User: The target is a ribosomal protein L11 methyltransferase-like protein from Slackia: MVLMNNIAAYFNGRAEEWAGCEPGASPVQGAVAALAGCADGRVIDAGCGTGTMVAHYLAAGAREVVGVDVAEEMVARARKRFANETHVRFIACDICDVADEEGFDALVIYNAYPHMLDKHAVVEAAARLVVPGGRFVIAHGTGRDEINRHHAKEHVSDTVSCELRSIEEEIEPWKTYFDIDTMVDAPGFYAFAGQRK

The starting minibinder is: MEDKVDKFITKLQRLIEEARASGMKLTIYANGPTLDIRFSPDDDDPSNPYSFDDGDPPGSDGSFDLDDIDDLEEFVESDLENAKEAAESQ

Computed backbone of the complex, before any changes:
Amino acid sequence: MVLMNNIAAYFNGRAEEWAGCEPGASPVQGAVAALAGCADGRVIDAGCGTGTMVAHYLAAGAREVVGVDVAEEMVARARKRFANETHVRFIACDICDVADEEGFDALVIYNAYPHMLDKHAVVEAAARLVVPGGRFVIAHGTGRDEINRHHAKEHVSDTVSCELRSIEEEIEPWKTYFDIDTMVDAPGFYAFAGQRK
Amino acid sequence: MEDKVDKFITKLQRLIEEARASGMKLTIYANGPTLDIRFSPDDDDPSNPYSFDDGDPPGSDGSFDLDDIDDLEEFVESDLENAKEAAESQ
């Protein structure tokens, strides 16, 4: 049984339902899963939406995936989509309220970070949830300017999202608990990542 | 520009996988026309030169221009070999 072939078929059958899976789309999700270092590990996906990254974690060899999103409707769709995956589960809550005694080898925030308004609380949650030597990844499949323009055009209030700052500014609160090893602020891809101390 | 970014992202995934397979840390800085990718031993050396603690980009000398992404594999293979040699000399 080849997980990669199943994932490709799954994506092809549901491309319209998954916002990040457009024809000709960047290979960003594969790179994000690689940055997470999730092989044979437990991955938590904060702000997971309908589970758009889950197939990429599984293809990278993740042992277990937990998706977390505050939106109950997104979580309901994610649960339905992955109902047959015994090592994948979803929780409808704030990432800052998640507790886990084992901890995670990777925490990923993909296409969701501007909506997490209390950055210090998110950093504290990541520090609690990620084991020493584990990793965090914050990434977007578009560039910072495009992300910020999109939120401005949508007239989204400051109570729903915030501007994505320069990479140097965004990493500062993370440095307390993580050694930063990735800083990408490029057209079409914005990411930073590091390893839990 | 999109073609260059797609090439970069595709190569980035491969580089990350190679670094892990080699037991090396990979540090990545990509901002504007600047691309700097470095390998170092995966040990607890507090003097690791690829730390971003002071906010300076790593290896500002000799950084790749993002407009010349096609040379990325050759540059990275050389840097990886240098890092392996440094680890062996410890």
């Amino acid at each position: 049984m080849v997980l990669m072939n199943n994932i490709a078929a799954y994506f092809n059958g549901r491309a319209e339902e998954w916002a990040g899976c457009e024809p000709g789309a960047s290979p960003v999700q594969g790179a994000v899963a690689a940055l997470a270092g999730c092989a044979d590990g437990r991955v938590i996906d904060a702000g997971c939406g309908t589970g758009t990254m889950v197939a990429h974690y599984l293809a990278a060899g993740a042992r277990e995936v937990v998706g977390v999103d505050v939106a109950e409707e997104m979580v309901a769709r994610a649960r339905k989509r992955f109902a047959n995956e015994t090592h994948v589960r979803f929780i409808a809550c704030d990432i800052c309220d998640v507790a886990d005694e084992e901890g995670f080898d990777a925490l990923v925030i993909y296409n969701a970070y501007p909506h997490m308004l209390d950055k210090h609380a998110v950093v504290e949650a990541a520090a609690r949830l990620v084991v020493p030597g584990g990793r965090f990844v914050i990434a977007h499949g578009t560039g910072r300017d495009e992300i910020n323009r999109h939120h401005a055009k949508e007239h989204v209030s400051d109570t729903v999202s915030c501007e994505l700052r320069s990479i140097e500014e965004e990493i500062e609160p993370w440095k307390t608990y993580f050694d930063i090893d990735t800083m990408v602020d490029a057209p079409g891809f914005y990411a930073f990542a590091g390893q839990r101390k | 520009m999109e073609d260059k970014v797609d090439k970069f992202i595709t190569k980035l995934q491969r580089l990350i996988e190679e670094a892990r397979a080699s037991g090396m840390k990979l540090t990545i800085y990509a901002n504007g026309p600047t691309l700097d990718i470095r390998f170092s031993p995966d040990d607890d050396d507090p003097s690791n030169p690829y730390s971003f603690d002071d906010g300076d980009p790593p290896g500002s000398d000799g950084s790749f221009d993002l407009d010349d992404i096609d040379d990325l594999e050759e540059f990275v293979e050389s840097d990886l070999e240098n890092a392996k040699e440094a680890a062996e000399s410890q």

Where do they meet?

Reply: The binder's first helix lies against target P27, V28, G30, A31, A34, L35, G188 and F189, a largely nonpolar surface. Its first strand pairs with the target strand running from D181 to D185. All structures and binding outcomes here are computed by a model, and none is measured.

User: Round 1 mutates the binder from I to D at position 9, A to S at 30 and F to R at 52. What happens?

Reply: I9 rests on target P27, V28 and F189, A30 pairs with M183 and D185 and touches V184, and F52 has no lasting contact. The modelled interface improves, making this the parent sequence. The binder shifts: D9 loses F189, S30 adds a hydrogen bond to the D185 backbone, and binder L26 and R20 engage target D181 by backbone pairing and a salt bridge. These polar links may explain the gain, though no single mutation can be credited.

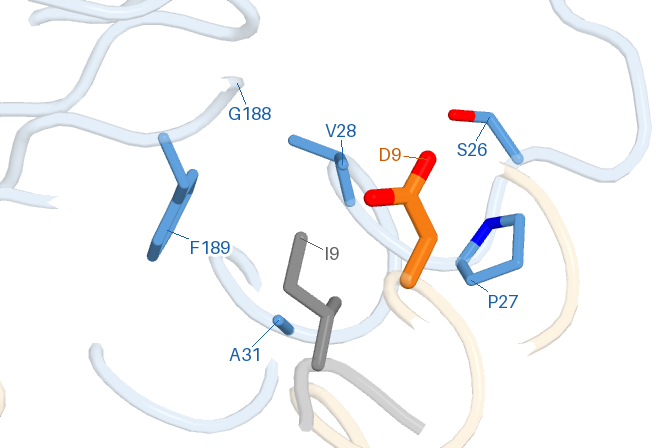
I to D at position 9 near target P27, V28 and F189, with the old side chain gray, the new orange and the target blue. Throughout, dashed lines are the polar contacts of just the one model drawn; the description keeps to bonds found in a majority of the models.

User: What about round 2, L to Q at position 26 and Y to G at 29?

Reply: L26 pairs with target D181 and M183, while Y29 hydrogen bonds to E168 and touches D185. The variant is far less likely to bind, by the model, and cannot be placed reliably. Glycine removes the ring and hydroxyl and may loosen the strand, but either mutation could be responsible.

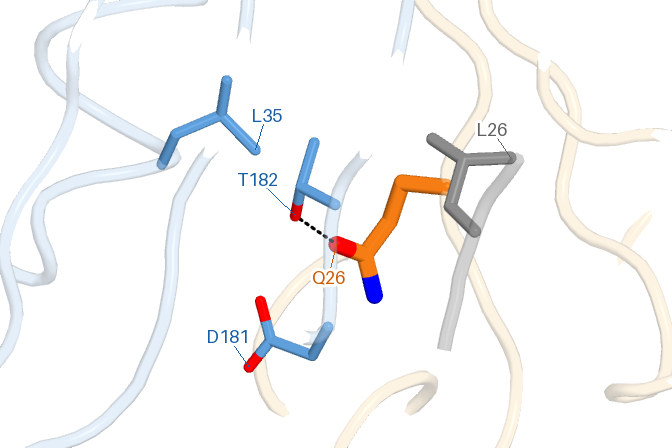
L to Q at position 26, near target L35, D181 and T182.

User: And round 3, T to S at position 27?

Reply: T27, in the binder's strand, only grazes target M183. The mutation is predicted to stabilize the complex greatly and joins the parent sequence. S27 settles against M183, while binder V5 reaches P187 and I16 reaches A31. Dropping threonine's methyl group probably lets the binder seat more closely.

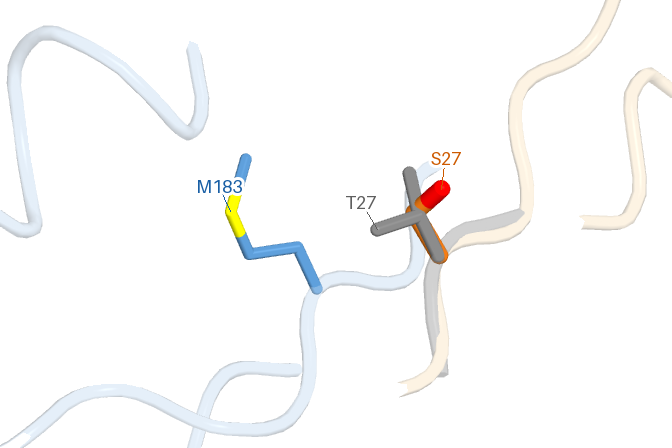
T to S at position 27, beside target M183.

User: Round 4 has E to L at position 2, V to L at 5 and Q to Y at 13. How does it fare?

Reply: All lie in the first helix: E2 has no regular partner, V5 touches target P187, and Q13 covers G30 and A31. The modelled interface deteriorates sharply, with no dependable placement. Larger side chains at 5 and 13 might crowd the target, but their effects cannot be separated here.

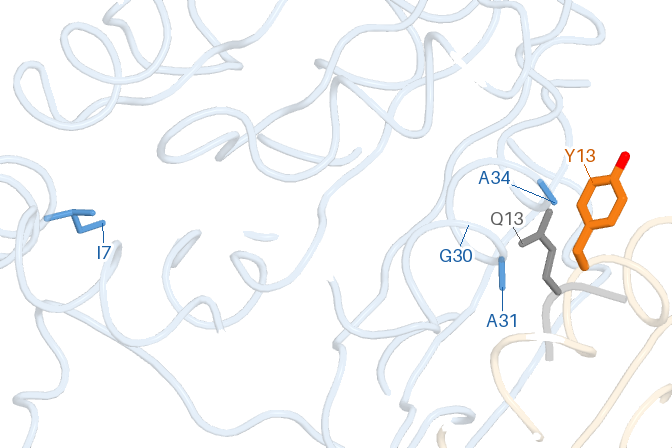
Q to Y at position 13, near target G30, A31 and A34.

User: What if round 5 takes just E to L at position 2 and Q to Y at 13?

Reply: Again E2 is free of the target and Q13 lies over G30 and A31. The pair is predicted to be very harmful, and the binder's placement stays uncertain. The loss therefore does not require mutating V5.

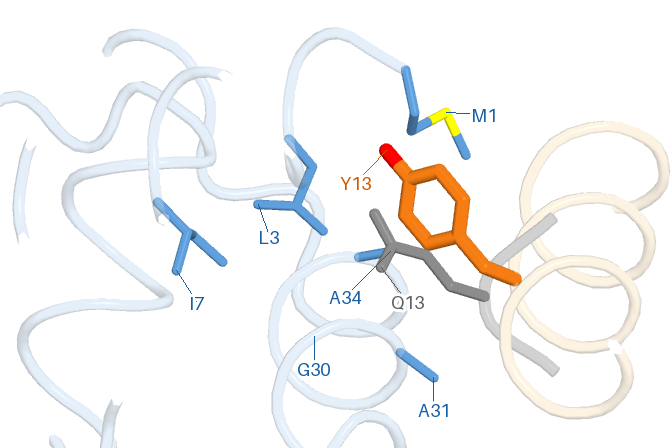
Q to Y at position 13, with target I7, G30, A31 and A34 nearby.

User: And Q to Y at position 13 alone, in round 6?

Reply: This isolates the glutamine over target G30 and A31. Tyrosine is predicted to destabilize the complex severely. It touches P27 and A31, and the helix trades contacts: binder I16 gains F189 but loses A34, V5 leaves P187, and D9 leaves V28. The ring is probably too bulky to sit against the target helix without displacing its neighbors.

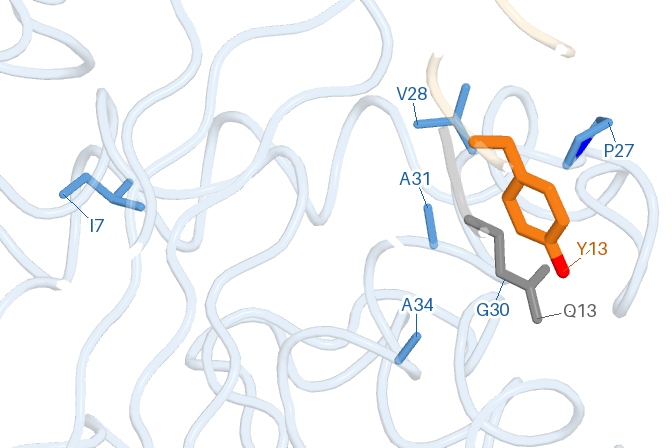
Q to Y at position 13, among target P27, V28, G30 and A31.

User: What does Y to F at position 29 do in round 7?

Reply: Y29 lies against target E168 and D185, hydrogen bonding to E168. By the model, the mutant is much less likely to bind. F29 touches I167, M183 and D185 but cannot make that bond, and binder S30 loses its side-chain bond to D185. The hydroxyl appears to anchor the strand in a way the ring alone cannot.

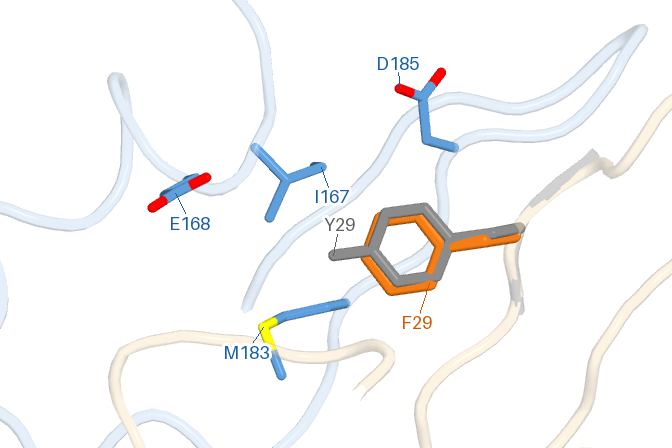
Y to F at position 29, near target I167, E168, M183 and D185.

User: Round 8 is L to I at position 12. What follows?

Reply: L12 sits against target F189. The swap is predicted to be strongly harmful. I12 still meets F189, but binder V5 loses P187 and I16 loses A31. Isoleucine branches closer to the backbone, which may disturb how the helix seats.

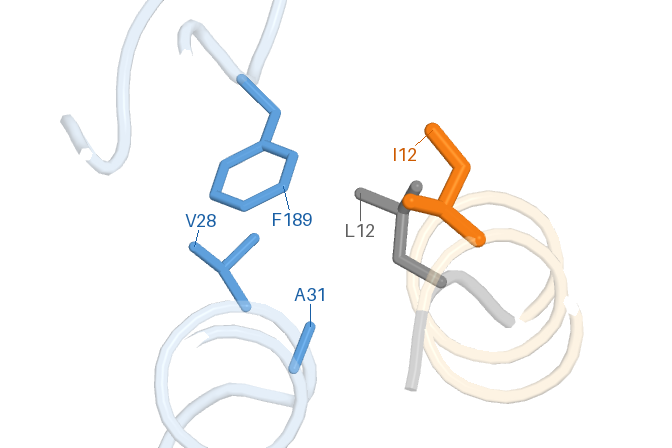
L to I at position 12, near target V28, A31 and F189.

User: How about round 9, with Q to Y at position 13, E to K at 17 and N to Q at 82?

Reply: Q13 covers target G30 and A31, E17 just brushes A34, and N82, in the second helix, has no stable contact. The modelled interface deteriorates badly, leaving no trustworthy arrangement. Tyrosine could account for this, given round 6, so little is learned about the others.

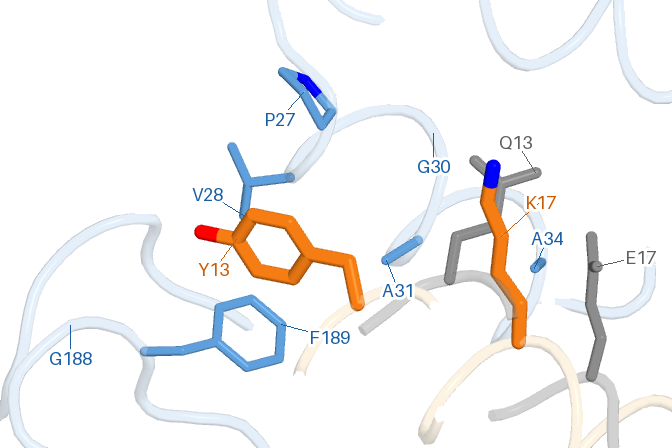
Q to Y at position 13 and E to K at 17, near target G30, A31 and A34.

User: And round 10, V to L at position 5, E to K at 17 and L to I at 80?

Reply: V5 meets target P187, E17 skims A34, and L80 has no consistent partner there. Together the mutations are predicted to destabilize the complex heavily, and no reliable complex emerges. Crowding near P187 is one possible cause, as is the charge reversal at 17.

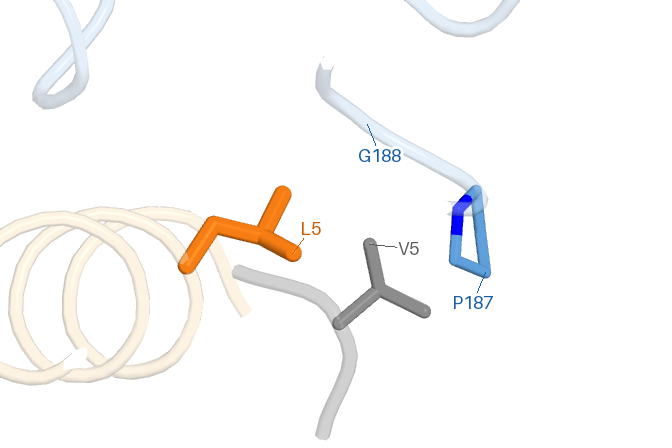
V to L at position 5 near target P187 and G188, with the variant overlaid on the earlier design's pose.

User: What about E to L at position 2 by itself, in round 11?

Reply: E2, at the start of the helix, makes no sustained contact with the target. The mutant is far less likely to bind, by the model. L2 makes none either, so the contacts do not explain the result.

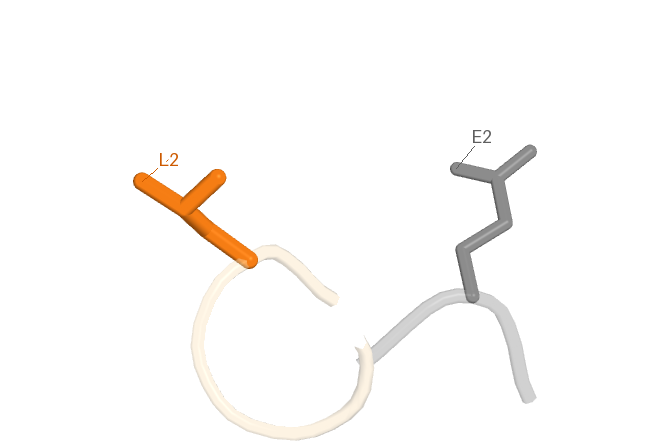
E to L at position 2, with the old binder overlaid on the new pose and no target residue close enough to draw.

User: Round 12 brings D to S at position 9, E to D at 17 and I to N at 28. What is the result?

Reply: D9 touches target V28 and E17 grazes A34, while I28 pairs with M183 and D185 and rests on V184. The set is predicted to be highly harmful, and the model cannot settle the binder's position. Polar asparagine may suit V184 and the strand poorly, though it is not tested alone.

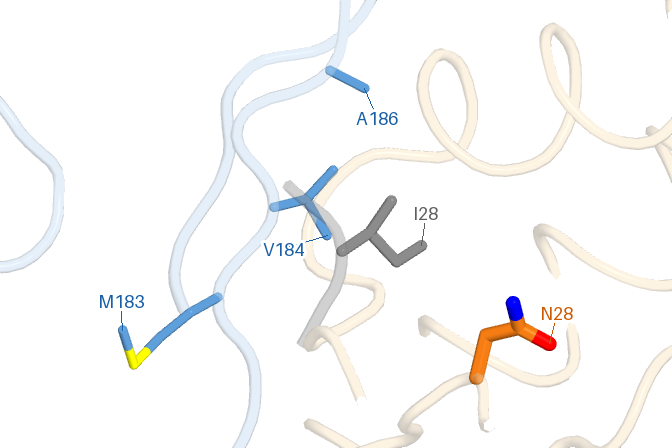
I to N at position 28 near target M183, V184 and A186, with the variant overlaid on the earlier design's pose.

User: And round 13, D to Q at position 9 with D to M at 42?

Reply: D9 touches target V28, and D42, in a loop, has no persistent contact. The modelled interface improves, and both mutations enter the parent sequence. Q9 reaches P27, V28 and G188 and hydrogen bonds to the backbones of G141 and G188. M42 meets D181, and binder F8 gains A186. Glutamine's longer reach and the removal of a negative charge near D181 may both contribute.

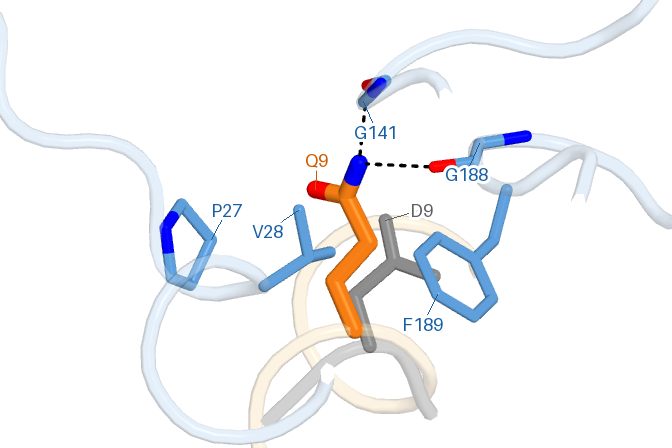
D to Q at position 9, among target P27, V28, G141 and G188.

User: What comes of round 14, V to L at position 5, E to K at 17 and D to E at 36?

Reply: V5 touches target P187, E17 lightly meets A34, and D36, in the second strand, has no regular contact. Binding becomes much less likely, by the model, with no credible placement. The mutations shared with round 10 are the natural suspects, but neither is isolated.

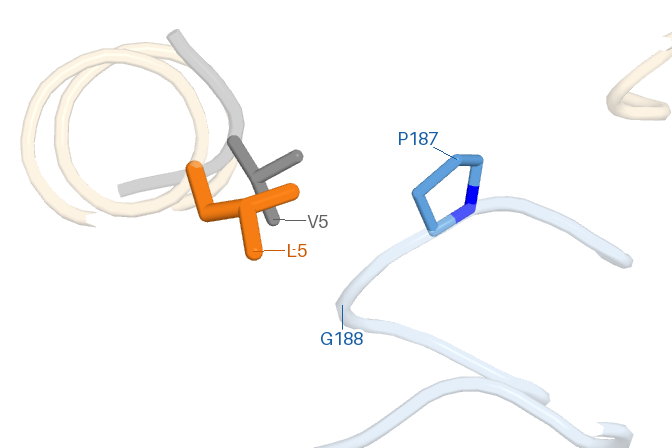
V to L at position 5, beside target P187 and G188.

User: Round 15 applies E to L at position 2 and Q to Y at 13 to this parent sequence. What happens?

Reply: E2 still lacks a target partner, and Q13 still covers G30 and A31. The pair is predicted to destabilize the complex greatly, and the binding arrangement is unresolved. The mutations from round 13 apparently cannot offset them.

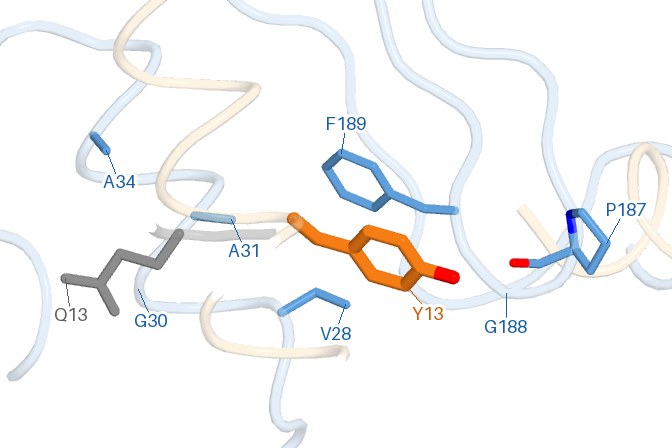
Q to Y at position 13 near target G30, A31 and A34, with the variant overlaid on the earlier design's pose.

User: Which design is best overall?

Reply: The round 13 design, which carries Q9, S27, S30, M42 and R52. It has a confidently modelled interface and is far more likely to bind than the start, by the model: MEDKVDKFQTKLQRLIEEARASGMKLSIYSNGPTLDIRFSPMDDDPSNPYSRDDGDPPGSDGSFDLDDIDDLEEFVESDLENAKEAAESQ

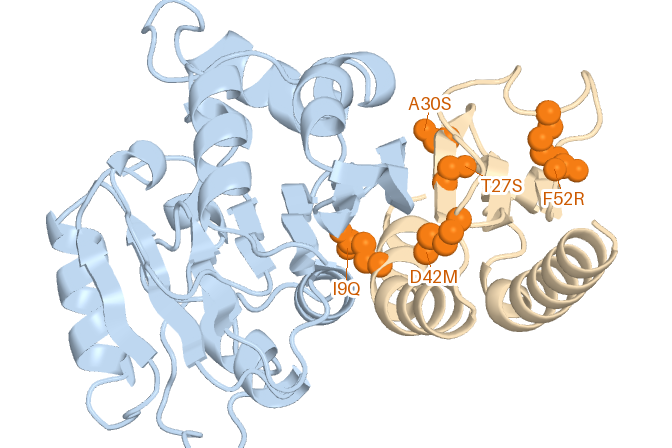
The final complex, with the target pale blue, the binder pale orange and side chains that differ from the start as orange spheres.

User: What does this target want from a binder?

Reply: The predictions favor a strand paired with target D181 to D185 through binder positions 26, 28 and 30. Along it, they favor small serine at 27 against M183, nonpolar I28 on V184, and tyrosine at 29 for its hydroxyl bond to E168.

On the helix, the best design sets nonpolar V5, F8, L12 and I16 against target P187, A186, F189 and the A31, A34 and L35 patch, respectively. Binder Q9 offers its amide to exposed target backbone, Q13 lies over G30 and A31, and R20 forms a salt bridge with D181.

The predictions argue against tyrosine at 13, isoleucine at 12, phenylalanine at 29 and, for unclear reasons, leucine at 2. Leucine at 5, lysine at 17 and asparagine at 28 are suspect only as parts of combinations.